Side-chain changes at a nanobody interface with a Streptomyces barrel-like protein

The target was an allene oxide cyclase barrel-like domain-containing protein from Streptomyces, possibly a single domain of it: MQQLTRFPVTTGSVSQGDQVVVRSVLTDEAGNTVGETHGTCTTTRGIIQPGDEEAEQCLVTYTLPGGQITVQGMYFNYLDQGPFDNAITGGTGEYKKARGWVHSDTIRTTPPVKRRFTIHLV

The starting binder was this nanobody: QVQLQESGGGLVQAGGSLRLSCAASRSSIGSYQMNWYRQPPGMQRELVATISSTGKTEYADSVKGRFTISRDRARNTVYLQMNSLKPEDTGVYYCNALRAYGPDGVEEHYWGQGTQVTVSS

Co-folded model of the target and the binder:
Amino acid sequence: MQQLTRFPVTTGSVSQGDQVVVRSVLTDEAGNTVGETHGTCTTTRGIIQPGDEEAEQCLVTYTLPGGQITVQGMYFNYLDQGPFDNAITGGTGEYKKARGWVHSDTIRTTPPVKRRFTIHLV
Amino acid sequence: QVQLQESGGGLVQAGGSLRLSCAASRSSIGSYQMNWYRQPPGMQRELVATISSTGKTEYADSVKGRFTISRDRARNTVYLQMNSLKPEDTGVYYCNALRAYGPDGVEEHYWGQGTQVTVSS
């Protein structure tokens, strides 16, 4: 269950300033629903020439049974680039003292693409 | 939105070769993972070959060593070279463009209309 809205600067291109708004369901490794992700991203490095690698800056909130975790940083093309880490900027409820990082890794690049997010709290 | 048009299908005898083309318009395919799928008669669509946006390729076991996916960025076109064809390779071949968006990698797929490949004994 996913929602995606795109705001391209130039239709048909990956351009600096492109924006996306996304909502997705989080599942554990057994496939059980454990929460949602909510995010906004802005492309900061567009594709100008073949072989360029895109990059976007994202604000992401994880809504979990125990509260929320907020994450910020750079996100890269999961299909070709990874893994990468993003900073936990805060939390609520059970996570109100949260610090650490979220590790993002693509564990299957063929459709349906599968992402793993690992939350590291310190 | 990218539009895809396949061509190059047809009737060929077993052991022969075909080259499928997938011409893209309305967007550059440079940022897409491009896939070839096939649908054998009476069966579900299955993944055949994948080329990532950086050129990494993957193949179904049933076609490894016989099929080659490639991309011509200047022509905005993806190819599937099919050698040593077998009757089991018969089906409708579809070009697919895939891109993932945002922090969760929400997938968008774009499909061509398909091109028929028939391999006779």

Residues are numbered sequentially along each chain, not by an antibody scheme. Every structure and outcome here was computed, and none was tested at the bench.

The site spanned several target strands and loops. The binder's CDR3 lay across strand residues including L4, R6, V22, V60 and Y75, and reached the target loop from P111 to V113. CDR2 hydrogen-bonded to target N77 and D80, while CDR1 touched target G12 and T109.

The first mutant combined Q to E at position 33, Y to F at 101 and V to P at 106, and predicted binding fell sharply. Originally, Q33 hydrogen-bonded to the backbone of target T109, Y101 rested on target L4, R6 and V20, and V106 on target Q2, L4 and V22. The mutant could not be placed reliably, so no single substitution could be blamed.

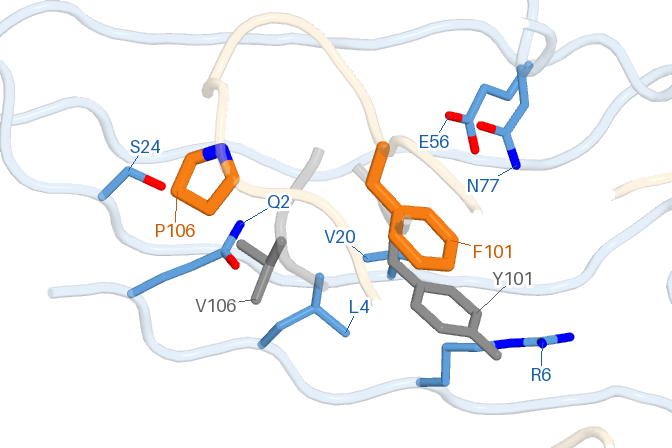
Y to F at 101 and V to P at 106 near target Q2, L4, R6 and V20, with old side chains gray, new ones orange and target residues blue. Throughout, dashed lines are the polar contacts of just the one model drawn; the text follows the consensus of the predictions, so the two can differ.

Relative to the starting design, A to S at position 100, P to W at 103 and V to M at 106 together weakened the modelled association. P103 had nestled against target V22, V60 and Y75, where tryptophan may have been too bulky. With several changes and no trustworthy binding geometry, that remained a guess.

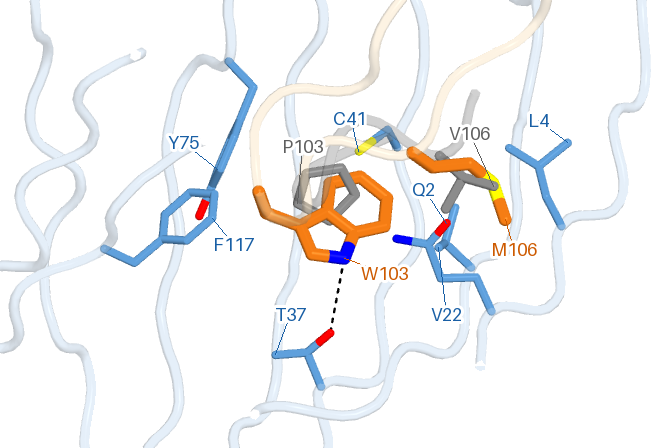
P to W at 103 and V to M at 106 near target L4, V22 and Y75.

The mutant with G to D at position 30, S to R at 53 and A to V at 100 was modelled as a stronger binder. D30 reached target P50, where glycine had made no lasting contact. R53 gave up serine's hydrogen bonds to target N77 and D80, but bonded to the backbone of target D52, formed a salt bridge with target E54 and lay against target Y78. A long, positive side chain plausibly suited this acidic loop, although the binder's R99 lost its own bridge to E54. V100 settled on target N77 and L79, adding to alanine's marginal contact. The credit could not be divided, and all three were carried forward.

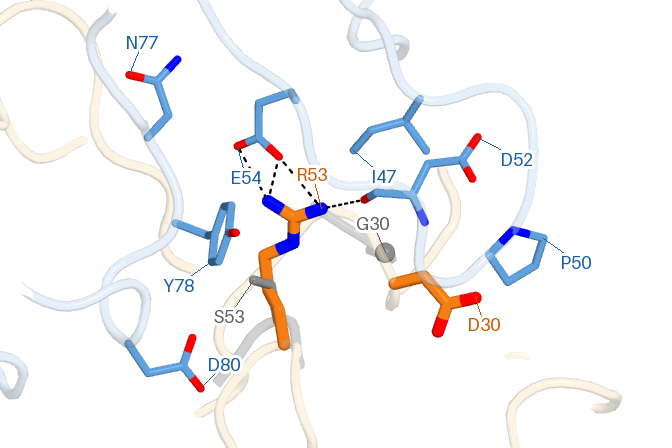
S to R at 53 and G to D at 30 near target P50, D52, E54 and Y78.

With P to F at position 103, predicted affinity dropped below that of the best design so far. Phenylalanine kept target V22 and V60 and reached H38, G39 and C41, but lost target Y75 and a backbone hydrogen bond to target R115. The larger ring apparently could not sit as proline did.

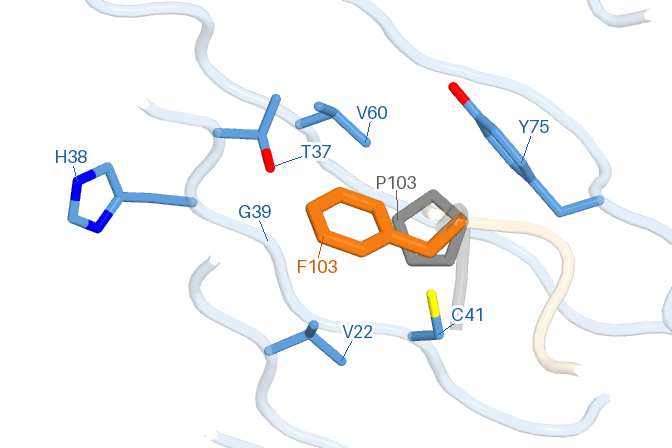
P to F at 103 near target V22, H38, C41, V60 and Y75.

Against the best design so far, V to Y at position 100 likely lost on binding. Tyrosine retained valine's contacts with target N77 and L79 and added target V113 and R115. The contacts did not explain the loss, though the space may have been tight for an aromatic ring.

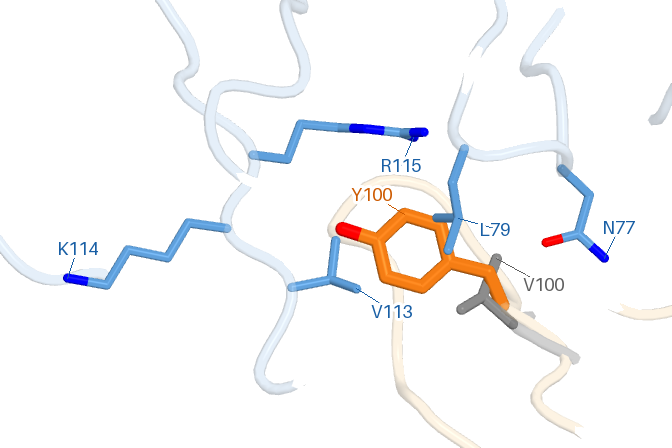
V to Y at 100 near target N77, L79, V113 and R115.

Next, E to V at position 107 lowered predicted binding. Glutamate had lain along target P112 and V113 and hydrogen-bonded to the V113 backbone. Valine only touched V113, which suggested that this loop called for a longer, polar side chain.

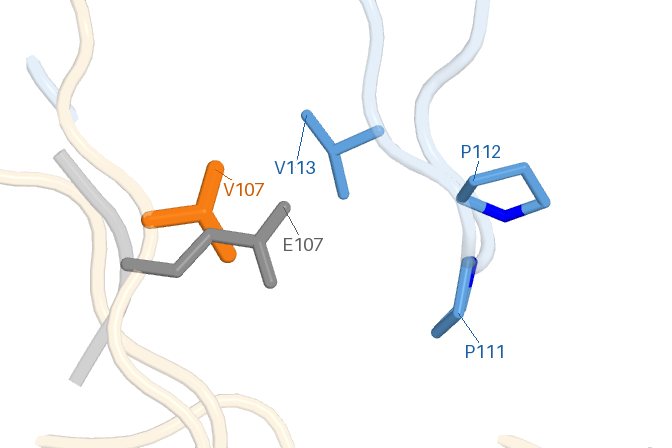
E to V at 107 near target P111, P112 and V113.

Compared with the best design so far, G to Y at position 102 weakened the computed association. Glycine's backbone had hydrogen-bonded to target E56 and R115. Tyrosine touched target Y75, N77 and F84 and bonded to target R115 and the F76 backbone, but the E56 bond disappeared, as did a hydrogen bond from binder Y101 to target R6. Making room for a side chain probably disturbed the loop.

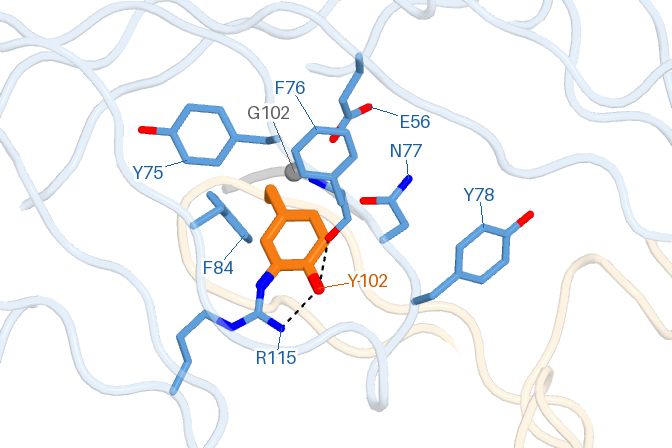
G to Y at 102 near target E56, Y75, F76, F84 and R115.

The mutant with Q to R at position 33 appeared in the model to be a weaker binder. Arginine traded glutamine's hydrogen bond to the target T109 backbone for contact with target L79 and a salt bridge with target D80, while binder V100 slipped off target N77. The new charge pair seemingly did not repay what was displaced.

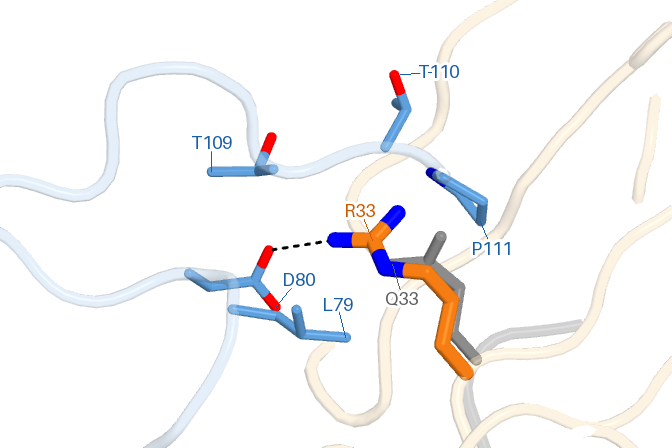
Q to R at 33 near target L79, D80 and T109.

With K to R at position 56, V to P at 100 and V to T at 106, predicted affinity declined. R56 hydrogen-bonded to target T109, whereas lysine had only grazed target D80. P100 kept target N77 and L79, and T106 kept target Q2 and L4 while bonding to target S24. These contacts gave no reason for the decline, though proline's backbone constraint or burying threonine's hydroxyl could have carried a cost.

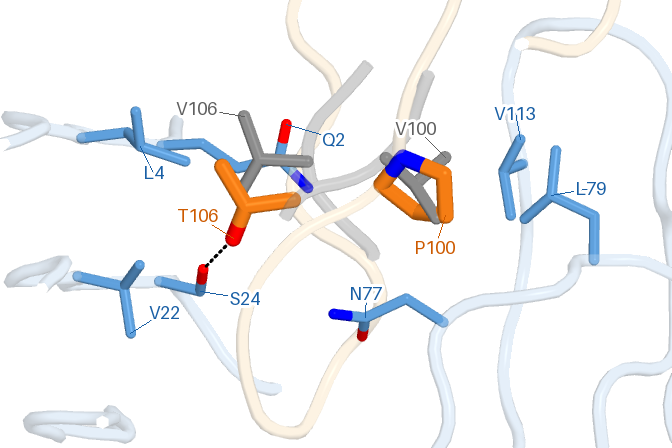
V to T at 106 and V to P at 100 near target Q2, L4, S24, N77 and L79.

Against the best design so far, E to I at position 58 likely won on binding. Glutamate had scarcely reached target T109 and T110, whereas isoleucine packed against T110. Replacing a charge that had no evident partner with a nonpolar surface probably suited the threonine's methyl group. I58 was kept.

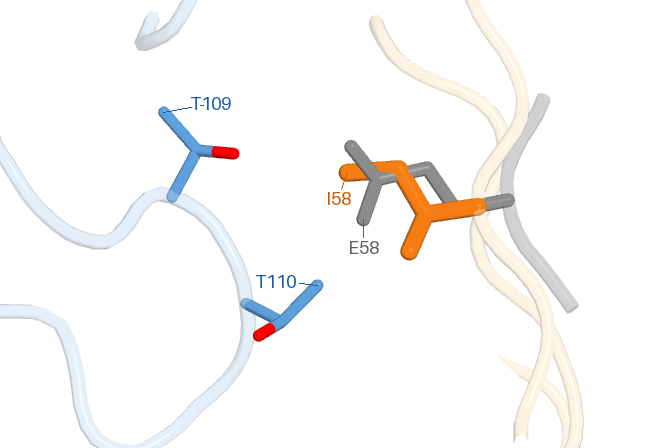
E to I at 58 near target T109 and T110.

Then D to G at position 104 left predicted binding about level. Aspartate had hydrogen-bonded to target S24 and T37, while glycine made only faint contacts. Those bonds may have barely repaid the cost of drawing a charged group out of water. D104 stayed.

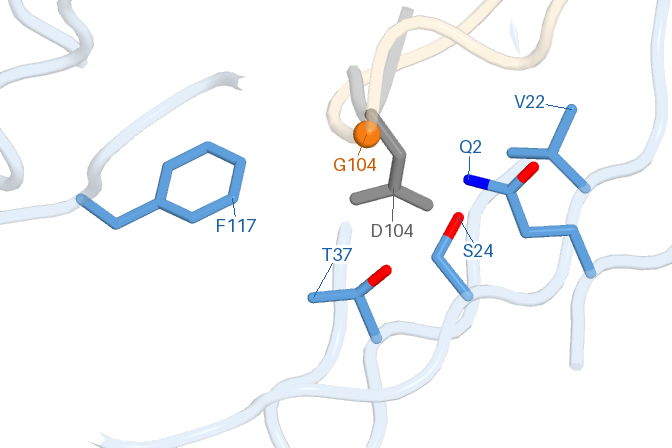
D to G at 104 near target S24, T37 and F117.

Relative to the best design so far, R to G at position 53, G to A at 102 and D to A at 104 greatly weakened the modelled association. G53 lost arginine's hold on target D52, E54 and Y78. A102 touched target Y75, Y78 and R115 but lost the backbone bond to target E56, and A104 exchanged its hydrogen bonds for contact with target V22. The binder shifted on the target. Since removing the side chain at 104 had been tolerated, the other substitutions were the likelier causes.

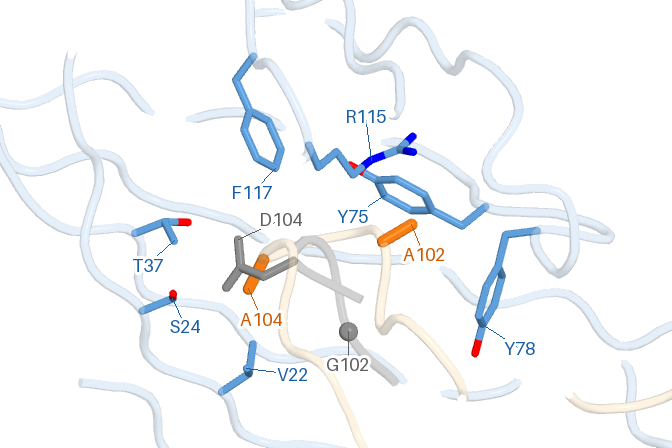
D to A at 104 and G to A at 102 near target V22, S24, Y75 and R115.

The mutant with D to I at position 30, Y to E at 101 and E to G at 108 was modelled as binding less well. I30 touched target I47 instead of P50. E101 formed a salt bridge with target R6 but lost tyrosine's contact with target L4, and G108 gave up glutamate's bridge to R6. Moving the charge at the expense of an aromatic ring may have been a poor trade, though no substitution was tested alone.

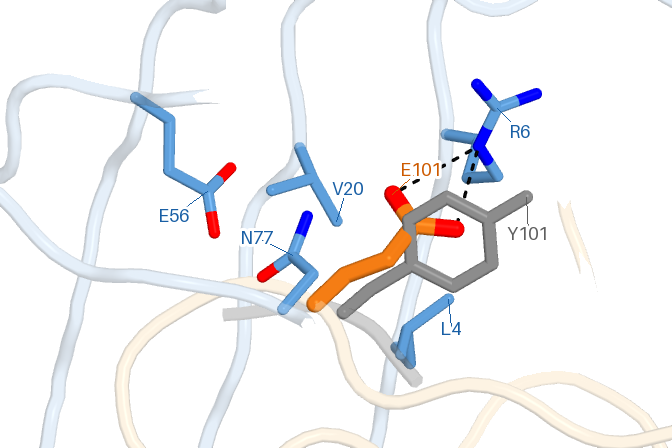
Y to E at 101 near target L4, R6 and V20.

With G to P at position 105, predicted affinity rose above that of the best design so far. Glycine had only brushed target V113 and R115. Proline pressed against both, and its backbone hydrogen-bonded to target Q2, while binder V106 and E108 regained contact with target V22 and L4, respectively. The ring probably filled a gap and steadied the loop. P105 was carried forward.

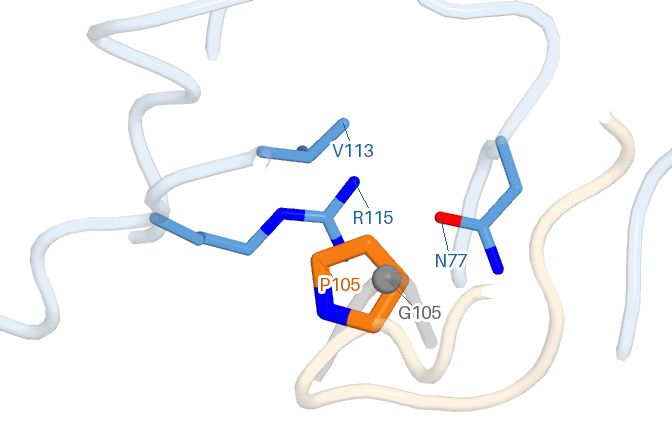
G to P at 105 near target N77, V113 and R115.

Against the best design so far, P to I at position 103 likely lost on binding. Isoleucine preserved proline's contacts and added target G39, C41, C58 and F117, but binder V106 and E108 came away from target V22 and L4. As with phenylalanine, a larger hydrophobic group did not help, suggesting that proline's compact shape or rigidity mattered.

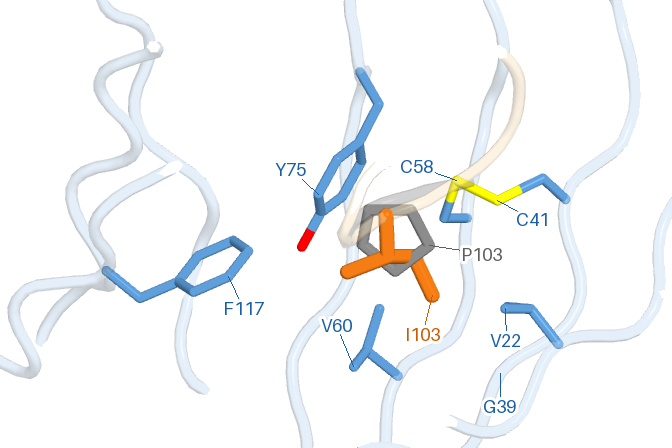
P to I at 103 near target V22, C41, V60, Y75 and F117.

Combining T to I at position 50, T to L at 54 and V to P at 100 lowered predicted binding sharply. I50 touched target T110 as threonine had. L54 reached target G51 and E53 but, lacking a hydroxyl, could bond to target D80 only through its backbone. P100 moved from target N77 and L79 to Y78, and CDR1 lost its hydrogen bonds to target G12 and T109. A greasy residue among acidic neighbours may have contributed, as may the proline.

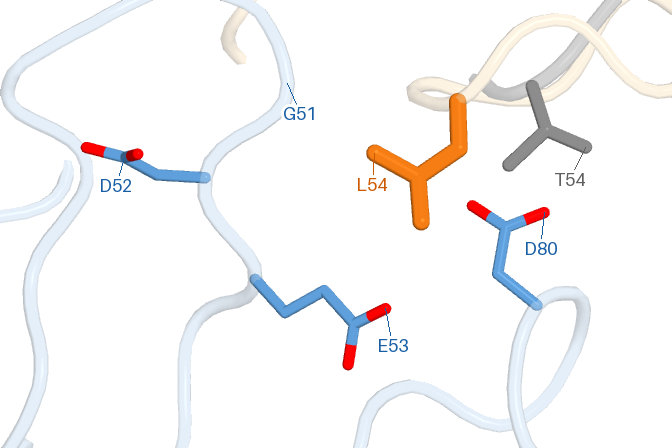
T to L at 54 near target G51, D52, E53 and D80.

The best design overall carried D30, R53, I58, V100 and P105, and was predicted, with a confidently modelled interface, to bind far better than the start: QVQLQESGGGLVQAGGSLRLSCAASRSSIDSYQMNWYRQPPGMQRELVATISRTGKTIYADSVKGRFTISRDRARNTVYLQMNSLKPEDTGVYYCNALRVYGPDPVEEHYWGQGTQVTVSS

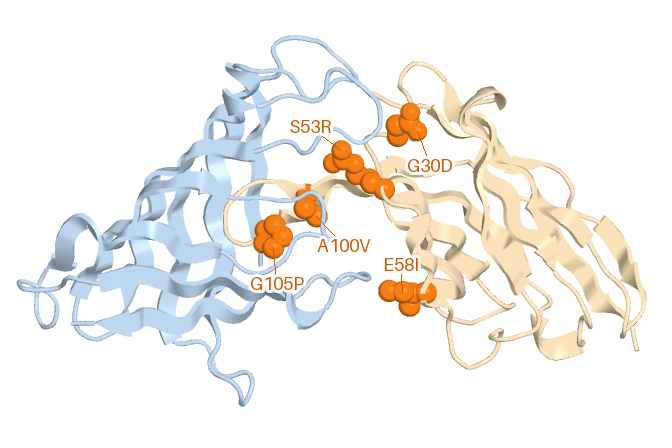
The final complex, with the target pale blue, the binder pale orange and side chains that differ from the start as orange spheres.

For this target, the predictions favored a compact, well-shaped CDR3: glycine at binder position 102 for backbone bonding to target E56, proline at 103 against target V22, V60 and Y75, and proline at 105 against target V113 and R115. They also favored glutamine at 33 and glutamate at 107 for bonding to the target backbone, and nonpolar isoleucine at 58 beside target T110. The side chain at 104 seemed dispensable.

Evidence from combined substitutions, and so less certain, supported arginine at 53 facing target E54, aspartate at 30 beside target P50, threonine at 54 bonding to target D80, and valine at 100. It likewise supported keeping Y101, V106 and E108 over the target strands bearing L4 and R6. The predictions argued against aromatic bulk at 100, 102 or 103, and against trading an established backbone hydrogen bond for a new salt bridge at 33. Touching more of the target was not in itself enough to improve modelled binding.